Side-chain edits in a nanobody designed against a Leptospira wolffii copper chaperone

The chemical problem at this site on the Leptospira wolffii copper chaperone is that charge and hydrophobic surface lie side by side. A short stretch of helix presents two lysines, a glutamate and a leucine, with loops at either end. A binder has to cover the nonpolar atoms without leaving neighboring charges cut off from both water and a partner. All structures and binding outcomes described here are in silico predictions from a model, and none is measured.

Target: MYELILEGMTCSHCAKTVEKAVLSAEPSSKPSVDLDTQKVTVDNGDIEKISQAIEDSGYSVVSTRKL

Starting nanobody: QVQLQESGGGLEQPGGSLRLSCATSGVTGRIFIIGWYRQAPGKQRELVATFARGGTAIYADFVEGRFTISRDNAKNTVYLQMNGLRPEDTAVYYCHAIIDDDEADELLHYWGQGTQVTVSS

Folding the sequences together gives this model.
């Protein structure tokens, strides 16, 4: 399980866009987006692909860590 | 109401074939992802095959070219052609859809009731 800290997620539409980006990169993953903390958790997948997909959608990935 | 109805499961011999169908109805938004998962007794549900964004088919490694996902948009149906069946393919197979409804703030997840596939050992 990975935790990604993002920057620029300010609305619920932003959260859906990030979830779609993660699912586009890893369709079997289970992303969970928390707007209050600017965090995304993902149960599995290639973290480099996921990070790139999020950034391609217009959000910065500030840090990642394995939980 | 979104409904996913699986069919086509059954009992097969090793090396045999089955074709699963998932008929969709009641979709009010856009299907973002649709595909197949399976769950064997005592195991976690796992991806088998799915259509991702843009219509690209993605397969789990264990499929090894034996299964093919396809769709017929005129019939609102997604198929899984399963060839070269093995005893380890025995599981309940579920249709899974993720719907992007413009009126919803989040993606909507739906599961079918499942269809049993049994491959004799």
């Amino acid at each position: 399980m990975y935790e990604l800290i993002l920057e620029g997620m300010t609305c619920s539409h932003c959260a859906k866009t990030v979830e779609k980006a993660v699912l586009s990169a890893e369709p079997s993953s289970k992303p969970s987006v928390d707007l209050d903390t600017q965090k995304v958790t993902v149960d599995n997948g290639d973290i480099e692909k996921i990070s790139q997909a999020i950034e391609d959608s217009g959000y910065s990935v500030v840090s990642t860590r394995k939980l | 109401q979104v409904q996913l109805q699986e069919s086509g499961g059954g009992l097969e011999q090793p090396g045999g074939s089955l074709r699963l169908s998932c008929a969709t109805s009641g979709v009010t938004g856009r299907i973002f992802i649709i595909g197949w998962y399976r769950q064997a007794p005592g195991k976690q549900r796992e991806l088998v095959a799915t259509f991702a964004r843009g219509g690209t088919a993605i397969y789990a490694d264990f499929v090894e070219g034996r299964f093919t996902i396809s769709r017929d948009n005129a019939k609102n149906t997604v198929y899984l052609q399963m060839n070269g069946l093995r005893p380890e393919d025995t599981a309940v197979y579920y249709c899974h859809a993720i719907i992007d409804d413009d009126e919803a703030d989040e993606l909507l997840h739906y599961w079918g009731q499942g269809t049993q596939v049994t491959v004799s050992s």

Numbering is sequential along each chain and follows no antibody scheme. The starting nanobody reaches the site with its three complementarity-determining loops (CDR1, CDR2 and CDR3) and one framework residue. Every edit is in the nanobody, and each mutant is made from and compared with the working design, the best up to that point.

(1) The edits are phenylalanine 32 to serine in CDR1, with aspartate 105 to tyrosine and leucine 107 to aspartate in CDR3. Phe32 rests against target Lys20 and Leu23, Asp105 against Ser12, and Leu107 against Lys16, Glu19 and Lys20. The mutant is predicted to bind far worse, and the starting sequence remains the working design. No reliable complex emerges. Two nonpolar contacts are probably lost together, and Asp107 may be repelled by target Glu19.

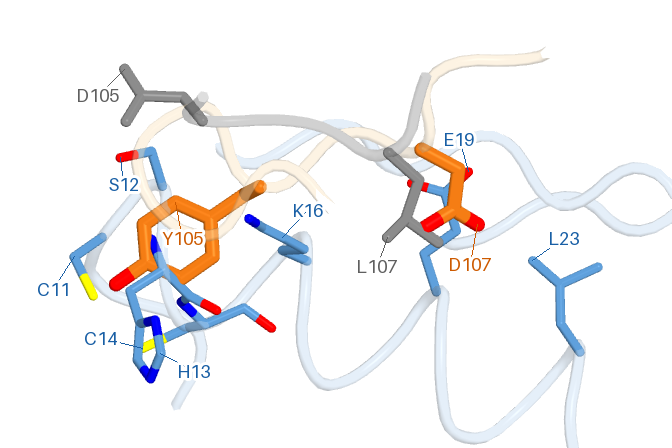
Leucine 107 to aspartate and aspartate 105 to tyrosine, overlaid on the earlier pose near target Ser12, Lys16 and Glu19, with old side chains gray, new ones orange and target residues blue. Throughout, dashed lines are the polar contacts of just the one model drawn; the description keeps to bonds found in a majority of the models.

(2) This mutant combines phenylalanine 32 to leucine, isoleucine 33 to phenylalanine and glutamate 106 to leucine. Phe32 and Ile33 share target Leu23 and also reach Lys20 and Pro27, respectively, while Glu106 in CDR3 only grazes Lys16. Predicted binding is sharply reduced, and the edits are dropped. The model cannot place the nanobody with confidence. Both CDR1 residues stay hydrophobic, so their shape may matter, although the third edit clouds that inference.

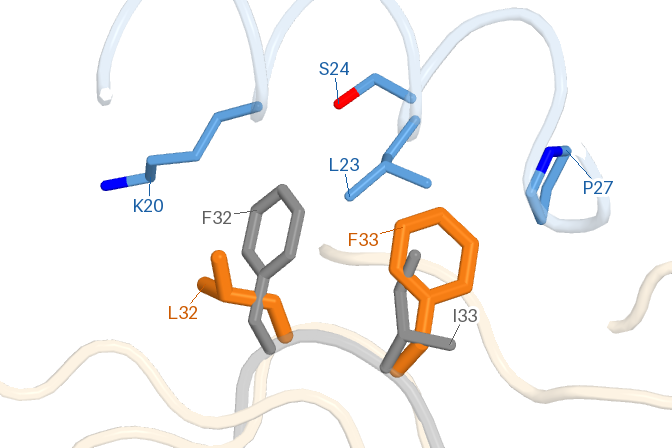
Isoleucine 33 to phenylalanine and phenylalanine 32 to leucine, overlaid on the earlier pose near target Lys20, Leu23 and Pro27.

(3) Two conservative edits are paired, phenylalanine 32 to tyrosine and aspartate 100 to glutamate. Phe32 covers target Lys20 and Leu23, and Asp100 in CDR3 forms salt bridges with Lys16 and Lys20. The calculation strongly disfavors the pair, which is discarded. The binding geometry is uncertain. The added hydroxyl may fit poorly, or the longer acid may overshoot the two lysines.

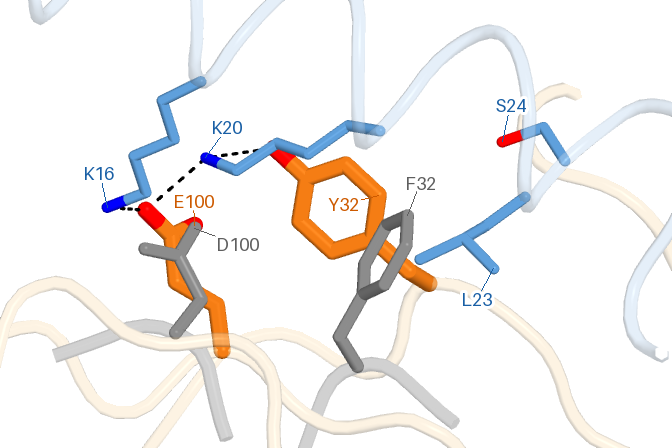
Phenylalanine 32 to tyrosine and aspartate 100 to glutamate, with target Lys16, Lys20 and Leu23.

(4) Isoleucine 33 to tyrosine accompanies aspartate 105 to glutamine. Ile33 lies against target Leu23 and Pro27, and Asp105 against Ser12. The result is a poorer predicted binder, and the working design stands. With no dependable model of the complex, the contacts cannot explain the decline or assign it to either edit.

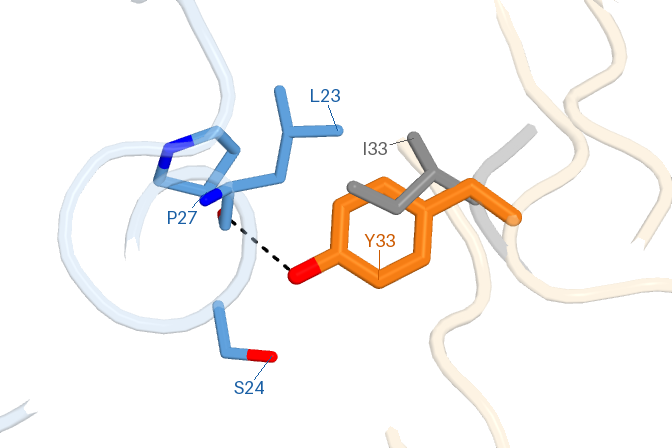
Isoleucine 33 to tyrosine, with target Leu23, Ser24 and Pro27.

(5) The edits are arginine 53 to lysine in CDR2, aspartate 105 to glutamine and glutamate 106 to phenylalanine. Arg53 contacts target Ser24, Asp105 contacts Ser12, and Glu106 brushes Lys16. Together they are predicted to improve binding, and all three enter the working design. Phe106 settles against target Ala15, Glu19 and Val33, Gln105 reaches Leu35, and Lys53 keeps only marginal contact with Ser24. The unedited Leu107 gains a backbone hydrogen bond to Glu19. Burial of more nonpolar surface under the new ring is a plausible cause, though no edit is tested alone.

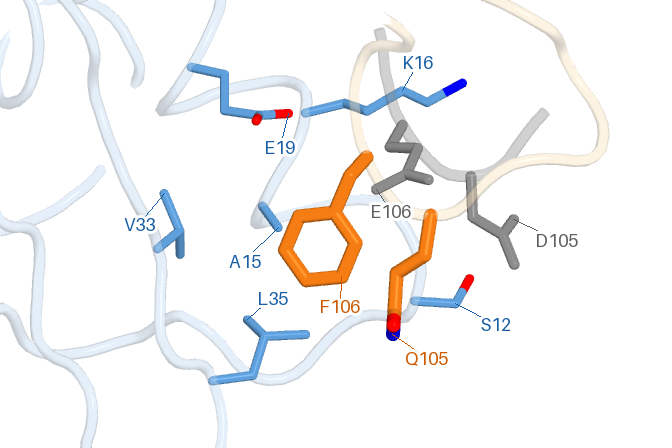
Aspartate 105 to glutamine and glutamate 106 to phenylalanine, with target Ala15, Glu19, Val33 and Leu35.

(6) Glutamine 105 to leucine is combined with leucine 107 to aspartate. Gln105 touches target Leu35, while Leu107 spans Lys16, Glu19 and Lys20 and makes its backbone bond to Glu19. This mutant is heavily disfavored by the calculation and is set aside. Its position on the target is unresolved. Despite the nearby lysines, an acid at 107 may be a poor substitute for a residue that covers their hydrocarbon stems.

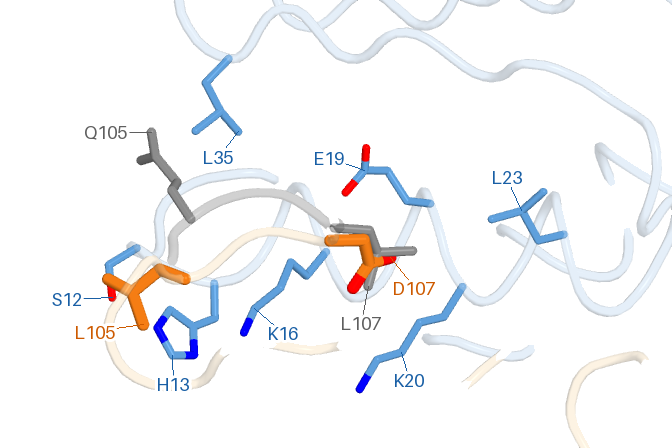
Leucine 107 to aspartate and glutamine 105 to leucine, overlaid on the earlier pose near target Lys16, Glu19, Lys20 and Leu35.

(7) Here the edits are isoleucine 33 to leucine and phenylalanine 106 to tryptophan. Ile33 meets target Leu23 and Pro27, and Phe106 meets Ala15, Glu19 and Val33. Predicted binding is reduced, so neither is kept. Leu33 retains Pro27 but loses Leu23, and Trp106 touches the same three residues as before. The lost contact may account for the decline, with the larger ring adding no partner to offset it.

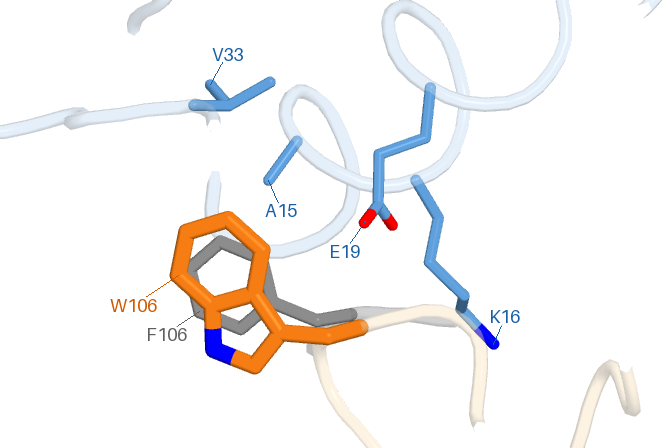
Phenylalanine 106 to tryptophan, with target Ala15, Glu19 and Val33.

(8) Isoleucine 33 to tyrosine is paired with glycine 54 to aspartate in CDR2. Ile33 contacts target Leu23 and Pro27, whereas Gly54 has no persistent partner on the target. The mutant is predicted to bind better and becomes the working design. Tyr33 keeps both contacts and adds a hydrogen bond to the backbone of Leu23, which likely helps. Asp54 makes no lasting contact, but an indirect contribution is possible. The same tyrosine appears in the disfavored mutant 4, so its value may depend on the rest of the sequence.

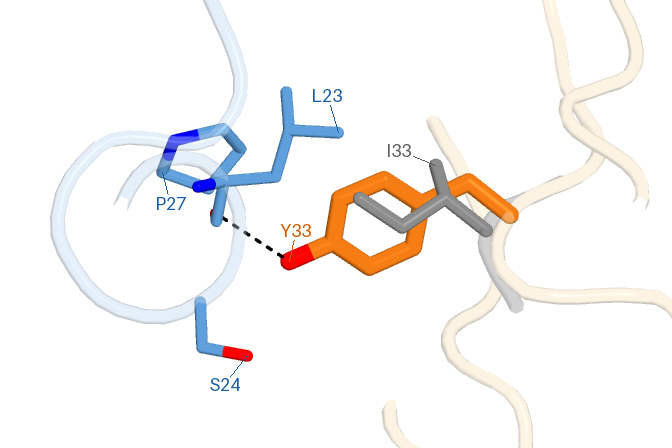
Isoleucine 33 to tyrosine, with target Leu23, Ser24 and Pro27.

(9) The next edits are tyrosine 33 to isoleucine and leucine 107 to tyrosine. Tyr33 holds target Leu23 and Pro27, and Leu107 lies across Lys16, Glu19 and Lys20. They are predicted to impair binding severely and are not retained. No convincing arrangement of the two chains is found. Isoleucine cannot supply the side-chain hydrogen bond, but earlier designs dock with it, so crowding by the ring at 107 is the likelier problem.

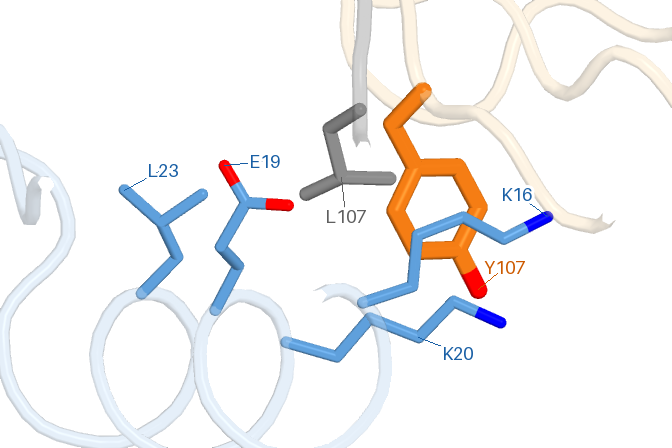
Leucine 107 to tyrosine, overlaid on the earlier pose near target Lys16, Glu19 and Lys20.

(10) This mutant carries phenylalanine 32 to asparagine, tyrosine 33 to histidine and aspartate 100 to alanine. The two aromatic residues cover target Lys20, Leu23 and Pro27, and Asp100 pairs with Lys16 and Lys20. It is a much poorer predicted binder, leaving the working design as it is. The modelled interface is unreliable, perhaps because nonpolar cover and charge pairing are weakened at once.

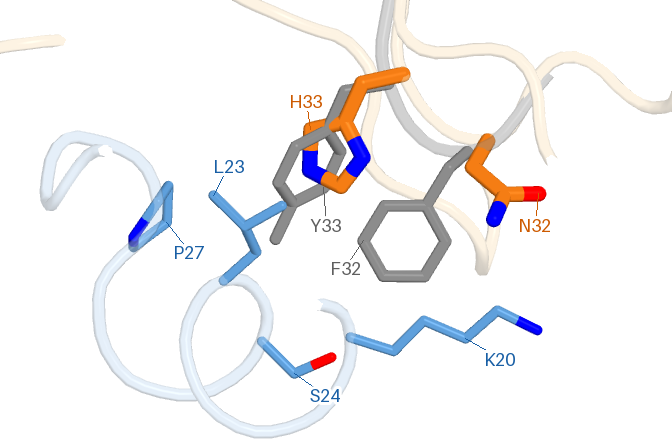
Tyrosine 33 to histidine and phenylalanine 32 to asparagine, overlaid on the earlier pose near target Lys20, Leu23 and Pro27.

(11) The edits are tyrosine 33 to methionine, aspartate 100 to glutamine and alanine 104 to glycine. Tyr33 bonds to the target Leu23 backbone, Asp100 bridges Lys16 and Lys20, and Ala104 in CDR3 makes a backbone hydrogen bond to Lys16. Predicted binding falls steeply, and all three are dropped. The nanobody finds no well-defined placement. Methionine lacks the hydroxyl, glutamine lacks the charge, and glycine may loosen the loop; any of these could contribute.

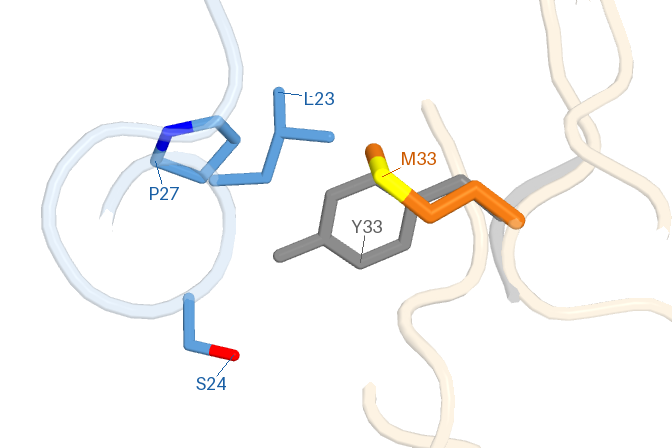
Tyrosine 33 to methionine, overlaid on the earlier pose near target Leu23, Ser24 and Pro27.

(12) Alanine 104 to isoleucine is joined by glutamine 105 to histidine. Both original residues hydrogen-bond to target Lys16 through their backbones, and Gln105 also touches Leu35. The pair is strongly disfavored by the calculation and goes no further. No trustworthy contacts can be read from the model. Backbone bonds depend on loop shape, which a β-branched residue or a ring could disturb.

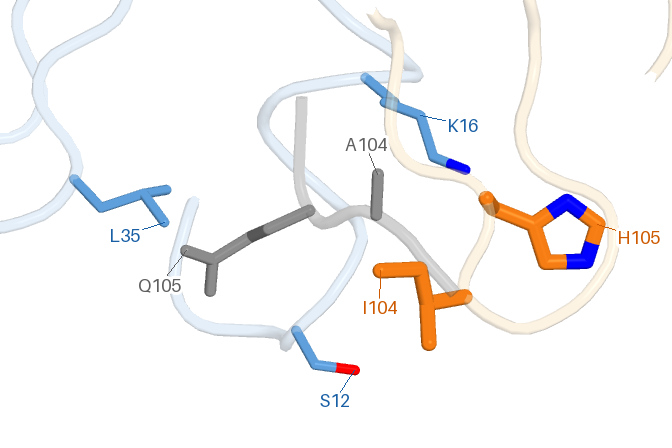
Glutamine 105 to histidine and alanine 104 to isoleucine, overlaid on the earlier pose near target Ser12, Lys16 and Leu35.

(13) Two CDR1 edits are made, glycine 29 to serine and arginine 30 to serine. Neither original residue has a consistent contact with the target. Predicted binding is improved, and both serines join the working design. They also stay clear of the target, so the contacts do not explain the gain. A steadier loop ahead of Phe32 and Tyr33, or less positive charge facing a lysine-bearing site, are possibilities only.

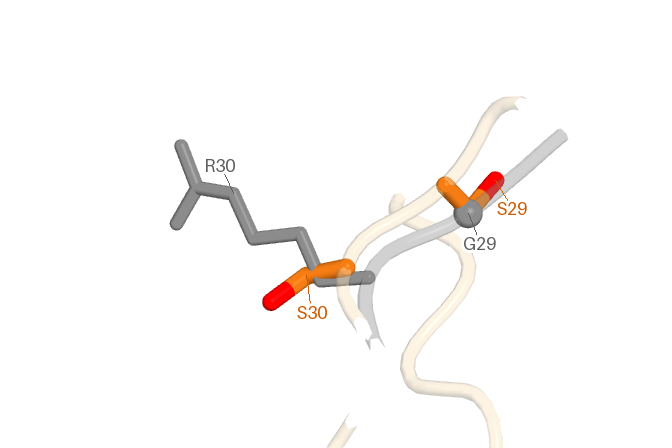
Arginine 30 to serine and glycine 29 to serine, with no target residue close enough to be drawn.

(14) The edits, both in CDR3, are isoleucine 98 to leucine and leucine 107 to alanine. Ile98 now just skims target Leu23, while Leu107 covers Lys16, Glu19 and Lys20. The mutant is predicted to bind much worse and is discarded. Its docking is uncertain. Alanine is probably too short to cover those three long side chains, though an effect of Leu98 on the loop cannot be excluded.

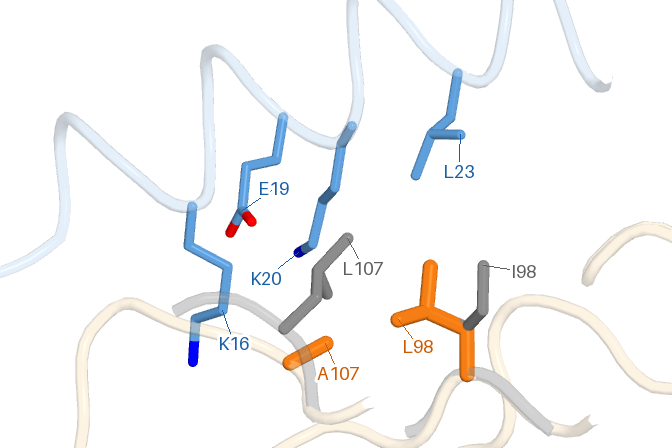
Leucine 107 to alanine and isoleucine 98 to leucine, overlaid on the earlier pose near target Lys16, Glu19, Lys20 and Leu23.

(15) Phenylalanine 32 to leucine is combined with phenylalanine 106 to leucine. The first ring sits on target Lys20 and Leu23, the second on Ala15, Glu19 and Val33. A large reduction in predicted binding follows, and both rings are kept. The model yields no credible complex. Since leucine is also hydrophobic, at least one position seems to need the broad, flat face of a ring.

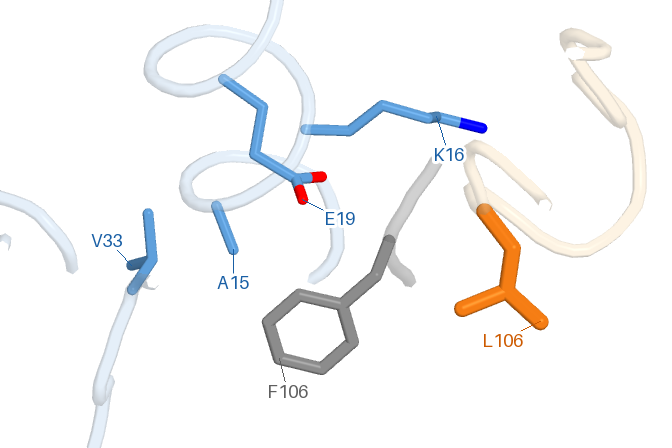
Phenylalanine 106 to leucine, overlaid on the earlier pose near target Ala15, Glu19 and Val33.

(16) This mutant has phenylalanine 32 to threonine, tyrosine 33 to asparagine and leucine 107 to glycine. Between them, the original residues cover the target from Lys16 and Glu19 through Lys20 and Leu23 to Pro27. The edits are predicted to impair binding greatly, and none is adopted. No settled binding mode appears, presumably because so much nonpolar contact surface is removed.

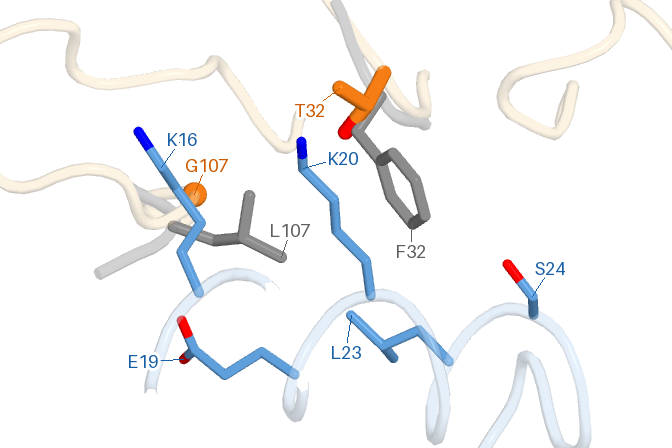
Leucine 107 to glycine and phenylalanine 32 to threonine, overlaid on the earlier pose near target Lys16, Glu19, Lys20 and Leu23.

(17) Glutamine 105 to aspartate accompanies phenylalanine 106 to leucine. The Gln105 backbone bonds to that of target Lys16, and Phe106 lies against Ala15, Glu19 and Val33. The result is a far poorer predicted binder, and the working design is retained. The interface cannot be modelled with confidence. The starting design docks with Asp105, which points tentatively to Leu106, also present in disfavored mutants 2 and 15.

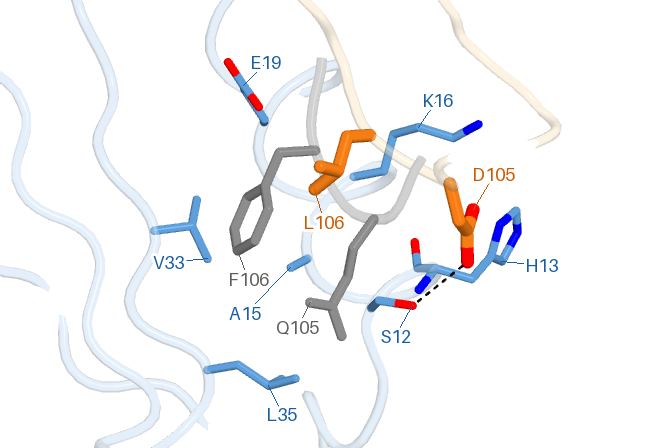
Glutamine 105 to aspartate and phenylalanine 106 to leucine, with target Ala15, Lys16, Glu19, Val33 and Leu35.

(18) The edits are alanine 104 to aspartate, phenylalanine 106 to methionine and leucine 107 to isoleucine. Ala104 bonds to target Lys16, Phe106 contacts Ala15, Glu19 and Val33, and Leu107 contacts Lys16, Glu19 and Lys20. The calculation disfavors this mutant by a wide margin, and it is dropped. Its orientation on the target is undetermined. Added charge, loss of the ring and altered branching could each upset the fit of CDR3 along the helix.

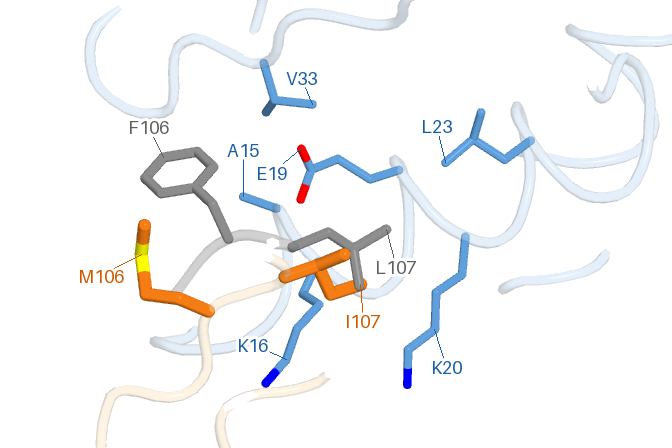
Leucine 107 to isoleucine and phenylalanine 106 to methionine, overlaid on the earlier pose near target Ala15, Lys16, Glu19, Lys20 and Val33.

The best design overall is mutant 13, which also carries the edits of mutants 5 and 8. It differs from the start at Ser29, Ser30, Tyr33, Lys53, Asp54, Gln105 and Phe106. It is predicted to bind far better than the starting nanobody, with a confidently modelled interface.

Final nanobody: QVQLQESGGGLEQPGGSLRLSCATSGVTSSIFYIGWYRQAPGKQRELVATFAKDGTAIYADFVEGRFTISRDNAKNTVYLQMNGLRPEDTAVYYCHAIIDDDEAQFLLHYWGQGTQVTVSS

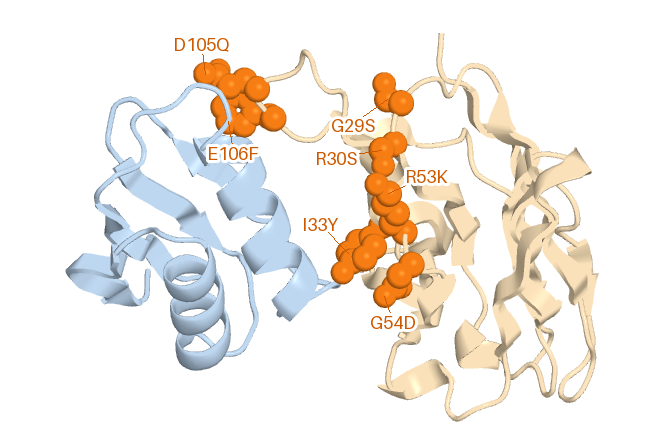
The whole final complex, with the target pale blue, the nanobody pale orange and side chains that differ from the start as orange spheres.

Every mutant changes several residues, so preferences at single positions are inferences. Around target Leu23 and Pro27, the predictions favor two aromatic residues in CDR1: Phe32 against Lys20 and Leu23, and Tyr33 with its added bond to the Leu23 backbone. Nanobody Ile58 and framework Leu47 lend further nonpolar contact at Pro27.

Along the helix, the predictions favor a short acid, Asp100, paired with target Lys16 and Lys20, a leucine at 107 across Lys16, Glu19 and Lys20, and a phenylalanine at 106 over Ala15, Glu19 and Val33. They also favor preserving the CDR3 shape that lets the backbones of Asp101, Ala104 and Gln105 bond to target Lys16, that of Asp102 to His13, and that of Leu107 to Glu19.

The edits to avoid, on this evidence, are replacements of nanobody Phe32, Asp100, Ala104 or Leu107, even conservative ones, and aliphatic substitutes for Phe106. Every mutant carrying one is predicted to bind far worse. Overall, the predictions favor closely fitted nonpolar side chains around one acid that pairs with both target lysines.